Substitutions in a nanobody against a DbpA RNA binding domain

The target is a DbpA RNA binding domain-containing protein from an unclassified Oleiphilus.

Target sequence: AKGDYPQADWVSIEVSGGKRDKVRPGDLLGALTAKGGLDGSDVGKIRIVPNASFVAVKADLARKALNMLNEGNIKGRKFRARKLK

Starting nanobody, numbered sequentially along the chain: QVQLVESGGGSVQAGGSLRLSCVASGDTLSIDLMGWFRQAPGKEREGVAALTTVYGNTYYADSVKGRFTVSLDNAKNTVYLQMNSLKPEDTALYYCAAVAFREIGSDTYVLLNYWGQGTQVTVSA

Predicted starting complex, target first:
């Protein structure tokens, strides 16, 4: 098993919804995992502030994660996602 | 700290239905997301459906949308997967999964992932 030794760099993805939109960490993870893209081991720390959320993903999965977050609905609503440097 | 036990798998002909159950026990109050993954022989594990525990938001893989329904009975700490219009390509070992989030300060959360043992679903042509 390789779950305890991933060597990938992490990148942060900013989502344009946060606490004021009642976004919870599970919504971000649900959108990223259930559509067949990532699993929980591909997602790192999550930060949620009033107007935005930040989710860490493995760098080699960042494009996939961006596509899923931008094309999918979080809480039945559409939010914008972008990669941070 | 969280144990997940799946049940309800079995064999069914294409077009049939099955309902999977997953009972959570232990420190279940911290669980924020529950759901189902599946893995067919020789393939990567894939997400199927998930449901958030606080607001009940649901998320589905495109391949199952409209055919599968995830639901939660909070009183029994049980998540269900109703699978209708089953196809041979749905054949897989189905895993219940749960995620707890632990706040570590500054509105930041880390993930604690829990997995069940899996229940087999076989759909014959």

Every structure and outcome here comes from computational prediction, and none was measured in an experiment.

1. The first mutant combines Y55->K in CDR2 with Y109->L in CDR3. Predicted affinity falls steeply against the starting design, our initial reference. There, binder Y55 rests against target K22 and R24, while Y109 touches target P25 and forms a backbone hydrogen bond with target I46. The mutant cannot be placed reliably, so its contacts are unknown. Lysine beside positive residues may be repelled, but either substitution could be responsible.

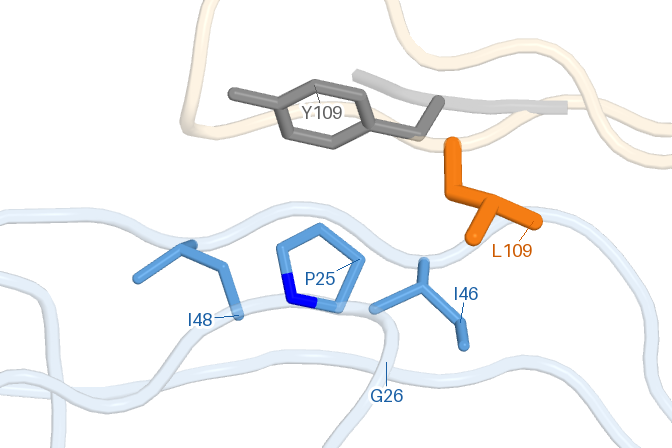
Y109->L near target P25, G26, I46 and I48, with the old side chain gray, the new one orange and target residues blue. Each close-up shows one of several predicted models, with close polar atoms joined by dashes; the discussion ignores those that don't recur across predictions.

2. With Y59->F in CDR2 and T108->H in CDR3, predicted affinity drops far below the reference. Binder Y59 lies over target D27, G30 and A31 and hydrogen bonds to D27 and the K75 backbone, whereas T108 only grazes the target's K45 to R47 strand. No dependable complex emerges. Phenylalanine lacks the tyrosine hydroxyl, a plausible cost, though the histidine may also matter.

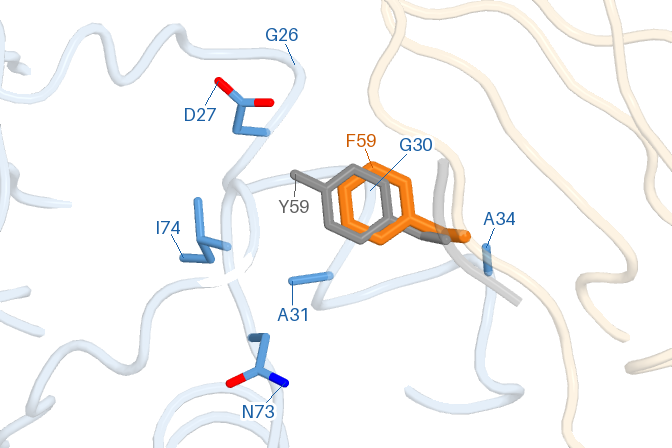
Y59->F with target G26, D27, G30, A31 and A34.

3. Next come Y59->E and, in CDR3, S106->E. The fall in predicted affinity is large, and the binding geometry is uncertain. Glutamate at binder position 59 removes the ring from the target helix and could bring negative charge close to target D27. Binder S106 has no consistent contact to lose, but adding a charge there need not be harmless.

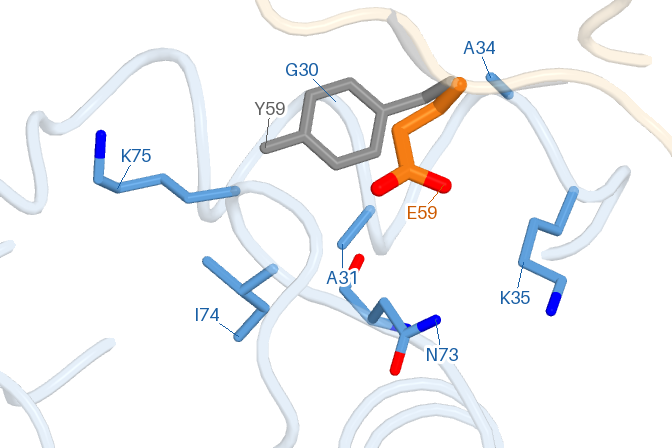
Y59->E, overlaid on the reference pose, with target G30, A31, A34 and K75.

4. Pairing D32->F in CDR1 with F101->Y in CDR3 lowers predicted affinity sharply. Binder D32 gives up a salt bridge to target R24 and a hydrogen bond to the G26 backbone, and its replacement leans on target L29. Binder F101 covers target P25, G26 and L29, but tyrosine retains only P25. Binder L33 and F37 also lose helix contacts, suggesting that the added bulk disturbs the fit across this face.

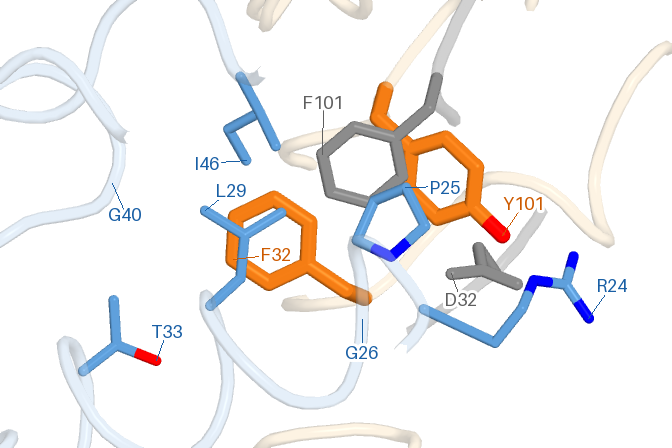
F101->Y and D32->F with target R24, P25, G26 and L29.

5. This mutant carries T52->R in CDR2 and S106->W. Predicted affinity is much lower, with no trustworthy placement of the binder. In the reference, the small binder T52 sits against target G26 and D27. Arginine might seem a natural partner for D27, but it could be too long for this space and would lie near target R24. The bulky tryptophan is another possible cause.

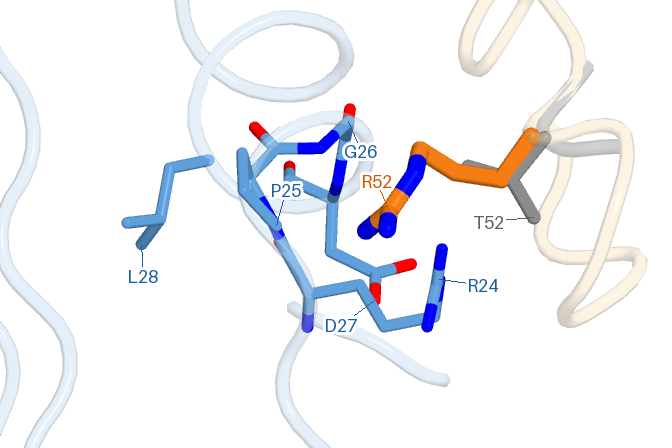
T52->R, overlaid on the reference pose, with target R24, P25, G26 and D27.

6. Y55->W and Y109->I together bring a large fall in predicted affinity. The tryptophan only brushes target K22, R24 and K75, where tyrosine sat against K22 and R24. The isoleucine keeps the backbone bond and the P25 contact and adds packing with target I46 and I48, while binder I104 leaves target K45. Additional hydrophobic contacts at one position do not guarantee a better interface overall.

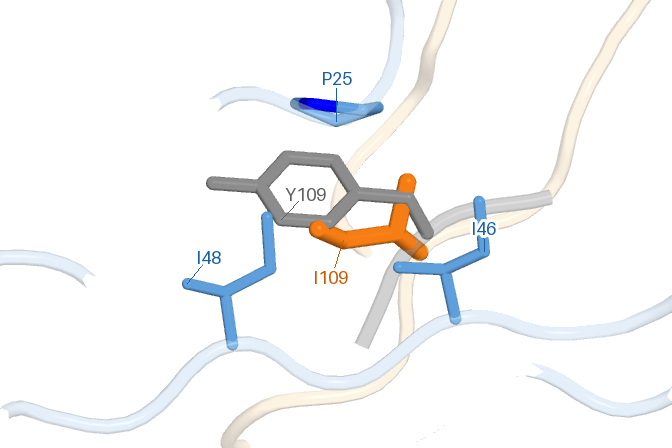
Y109->I with target P25, I46 and I48.

7. Y59->F returns, now with F101->I, and predicted affinity falls. Binder F59 touches target G30 and A34 but has no hydrogen bonds to D27 or K75, and I101 keeps target P25 and L29 while losing G26. Binder D32 loses its polar contacts too. New contacts, including a hydrogen bond from binder N113 to the target S41 backbone, apparently do not compensate. Both Y59->F mutants fit a role for the hydroxyl, though neither isolates it.

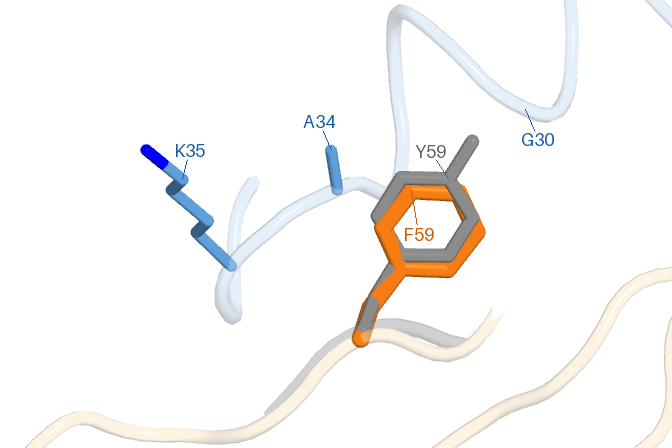
Y59->F, with the old binder overlaid on the new pose, beside target G30, A34 and K35.

8. Two CDR2 substitutions, Y55->D and N57->T, raise predicted affinity. Binder D55 trades the tyrosine's packing against target K22 and R24 for a salt bridge with target K75, despite sitting near the like charge of D27. Binder N57 hydrogen bonded to D27 and rested against K75, whereas threonine only skims them. Binder W115 also gains a contact with target D39. The salt bridge may outweigh the losses, but the credit belongs to the pair. This mutant becomes the reference.

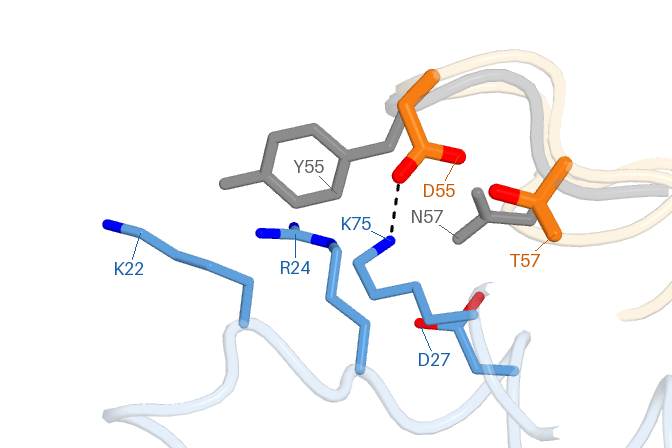
Y55->D and N57->T with target K22, R24, D27 and K75.

9. In CDR3, Y109->F accompanies L111->R. Predicted affinity falls below the new reference. Phenylalanine preserves the contacts of binder Y109. Binder L111, however, nestles among target L29, G40, V43 and I46, and arginine abandons the hydrophobic side chains to hydrogen bond with the G40 and V43 backbones. Binder F37, N113 and W115 also lose contacts around target D39 and G40. The likelier cost is putting a charged residue at a greasy patch.

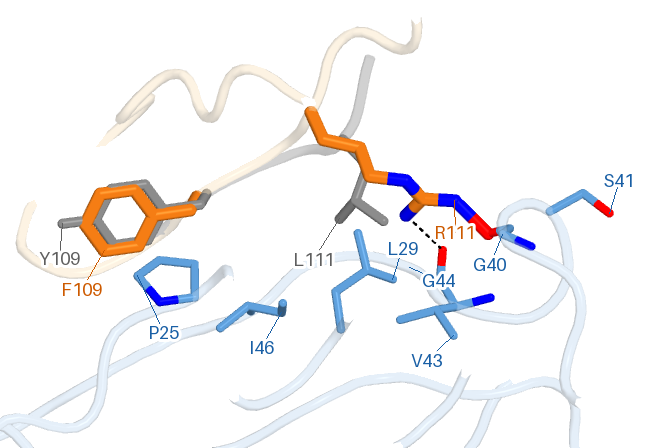
L111->R and Y109->F with target P25, L29, G40, V43 and I46.

10. Predicted affinity rises with L33->F in CDR1 and N113->H in CDR3. Binder L33 touches target L29 and G30 in the reference, and phenylalanine extends to G26 as well. Glycines leave a helix surface exposed, which may suit a flat ring. Binder H113 keeps the packing against target G40 and adds a hydrogen bond to its backbone, while W115 loses target D39. Either substitution could supply the gain, and both carry forward into the new reference.

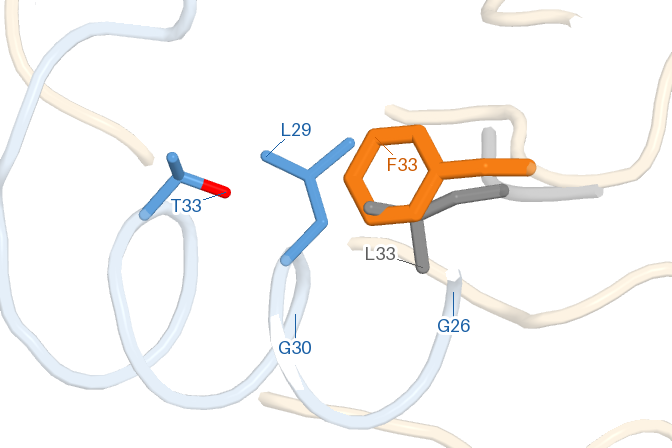
L33->F with target G26, L29, G30 and T33.

11. The next mutant has T57->D and Y109->R, and its predicted affinity falls steeply. Binder D57 turns a marginal contact into a salt bridge with target K75, but it also approaches target D27. With binder D55 already there, negative charge may become crowded. R109 keeps the P25 contact and the I46 backbone bond, though arginine may suit that nonpolar spot poorly. Binder F37 also loses target D39.

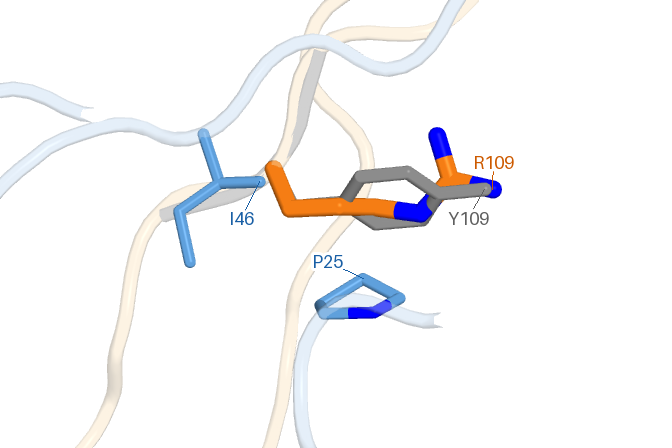
Y109->R with target P25 and I46.

12. V99->L and S106->G, both in CDR3, give a much lower predicted affinity. Binder V99 touches target L29, but leucine meets G40 instead. Position 106 stays peripheral, grazing target K19 in place of R47. Although some contacts appear along the target strand, binder D107 loses its salt bridge to K19, I104 leaves K45 and L111 leaves I46. The larger leucine or the more flexible glycine may be reshaping the loop.

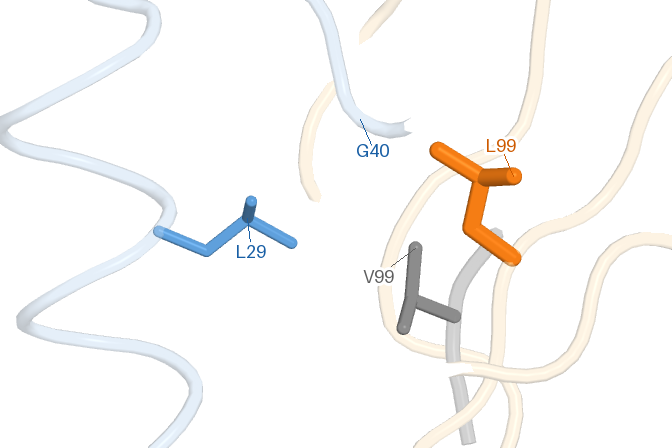
V99->L with target L29 and G40.

13. F33->L and D55->Y restore two starting residues, and predicted affinity drops far below the reference. Binder Y55 returns to target K22 and R24, giving up the K75 salt bridge. Binder L33 touches the same target residues as phenylalanine, so contacts alone show no cost there. Binder D32 regains its bonds to target R24 and G26, while F37 loses D39. The result supports keeping F33 and D55 without separating their contributions.

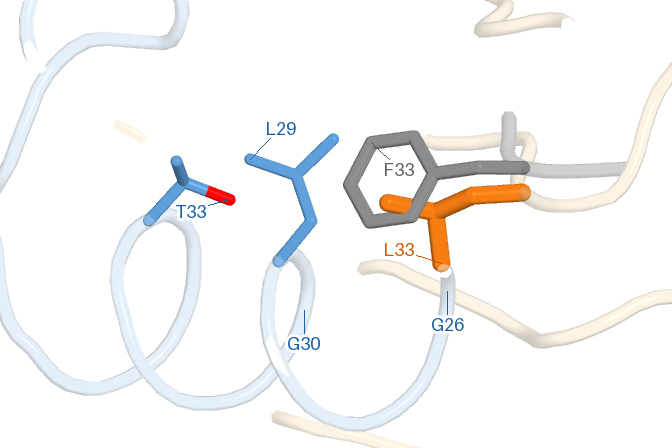
F33->L with target G26, L29, G30 and T33.

14. When D55->Y is paired with T52->S, predicted affinity again falls sharply. Tyrosine rests against target R24 and hydrogen bonds to it, but the K75 salt bridge is gone. Serine, a methyl group smaller than threonine, no longer holds target G26 and D27. Binder V54 also loses target R24, and Y59 loses its hydrogen bond to D27, suggesting that CDR2 as a whole sits less well.

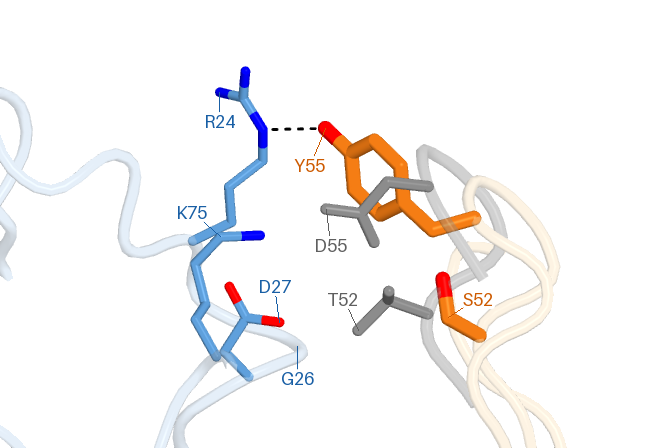
D55->Y and T52->S with target R24, G26, D27 and K75.

15. V54->I in CDR2 joins L111->R, producing a large drop in predicted affinity. Isoleucine touches target R24 just as valine does. Arginine again exchanges packing with target L29, V43 and I46 for backbone hydrogen bonds, and binder H113 loses its bond to target G40. The binder framework gains contacts with target T33 and G36. Both arginine mutants lose the same hydrophobic contacts, strengthening the inference that leucine suits this position.

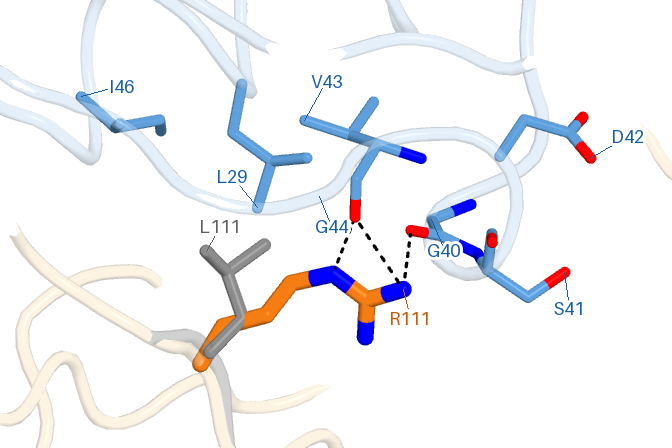
L111->R with target L29, G40, V43 and I46.

16. With A50->L in CDR2 and S106->A, predicted affinity falls a long way. Binder A50 scarcely reaches target A34, whereas leucine presses against it, and A106 gains a backbone hydrogen bond with target R47. Binder T52 loses its contact with target D27, and D55 moves away from that like charge. Leucine may wedge CDR2 off the helix, but the contacts do not clearly explain so large a loss.

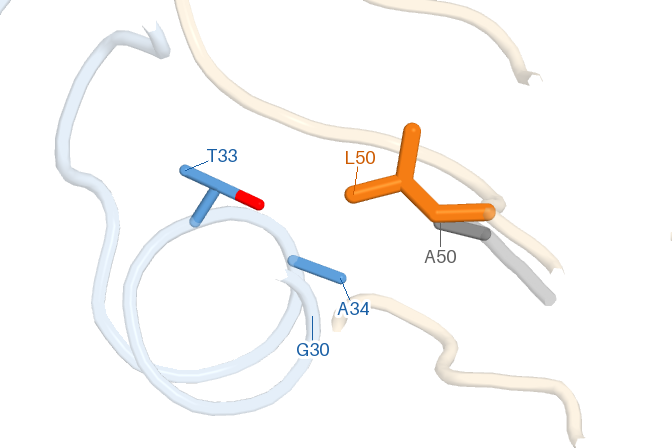
A50->L with target G30, T33 and A34.

The best design is mutant 10, which carries L33->F, Y55->D, N57->T and N113->H. Its predicted affinity is far above that of the start, and its interface is modelled with confidence.

Final sequence: QVQLVESGGGSVQAGGSLRLSCVASGDTLSIDFMGWFRQAPGKEREGVAALTTVDGTTYYADSVKGRFTVSLDNAKNTVYLQMNSLKPEDTALYYCAAVAFREIGSDTYVLLHYWGQGTQVTVSA

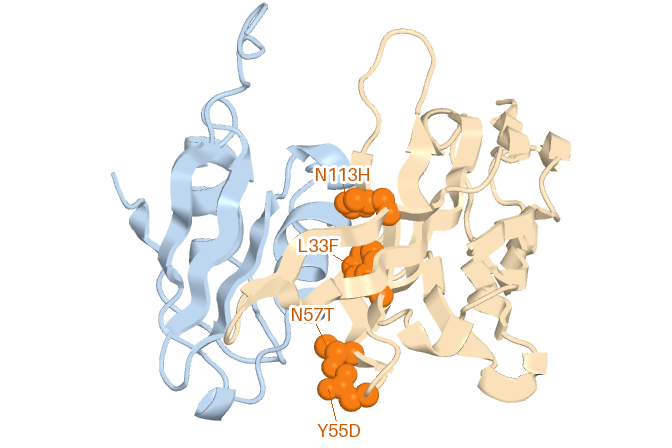
The final complex, with the target pale blue, the binder pale orange and side chains that differ from the start as orange spheres.

Because substitutions came in pairs, the preferences at individual positions remain inferences. Over the target helix containing P25, G26, L29 and G30, the predictions favor closely fitted nonpolar side chains: binder F33, V99 and F101. Binder L111 extends this surface to target V43 and I46. Along the target strand, binder D107 and Y109 make backbone bonds with I48 and I46, with D107 also pairing with target K19 and Y109 resting on P25.

Around target D27 and K75, the predictions favor compact T52 and T57, an acidic D55, and Y59 with both its ring and its hydroxyl. Binder H113 provides a hydrogen bond to the target G40 backbone, while framework R45 and D62 form salt bridges with target D39 and K35.

The predictions argue against arginine at binder position 111, replacing Y59 or Y109, adding another acid at 57, and enlarging positions 50, 52 or 99. They favor keeping the hydrophobic contacts intact and placing polar groups at their edges, where the target offers a partner.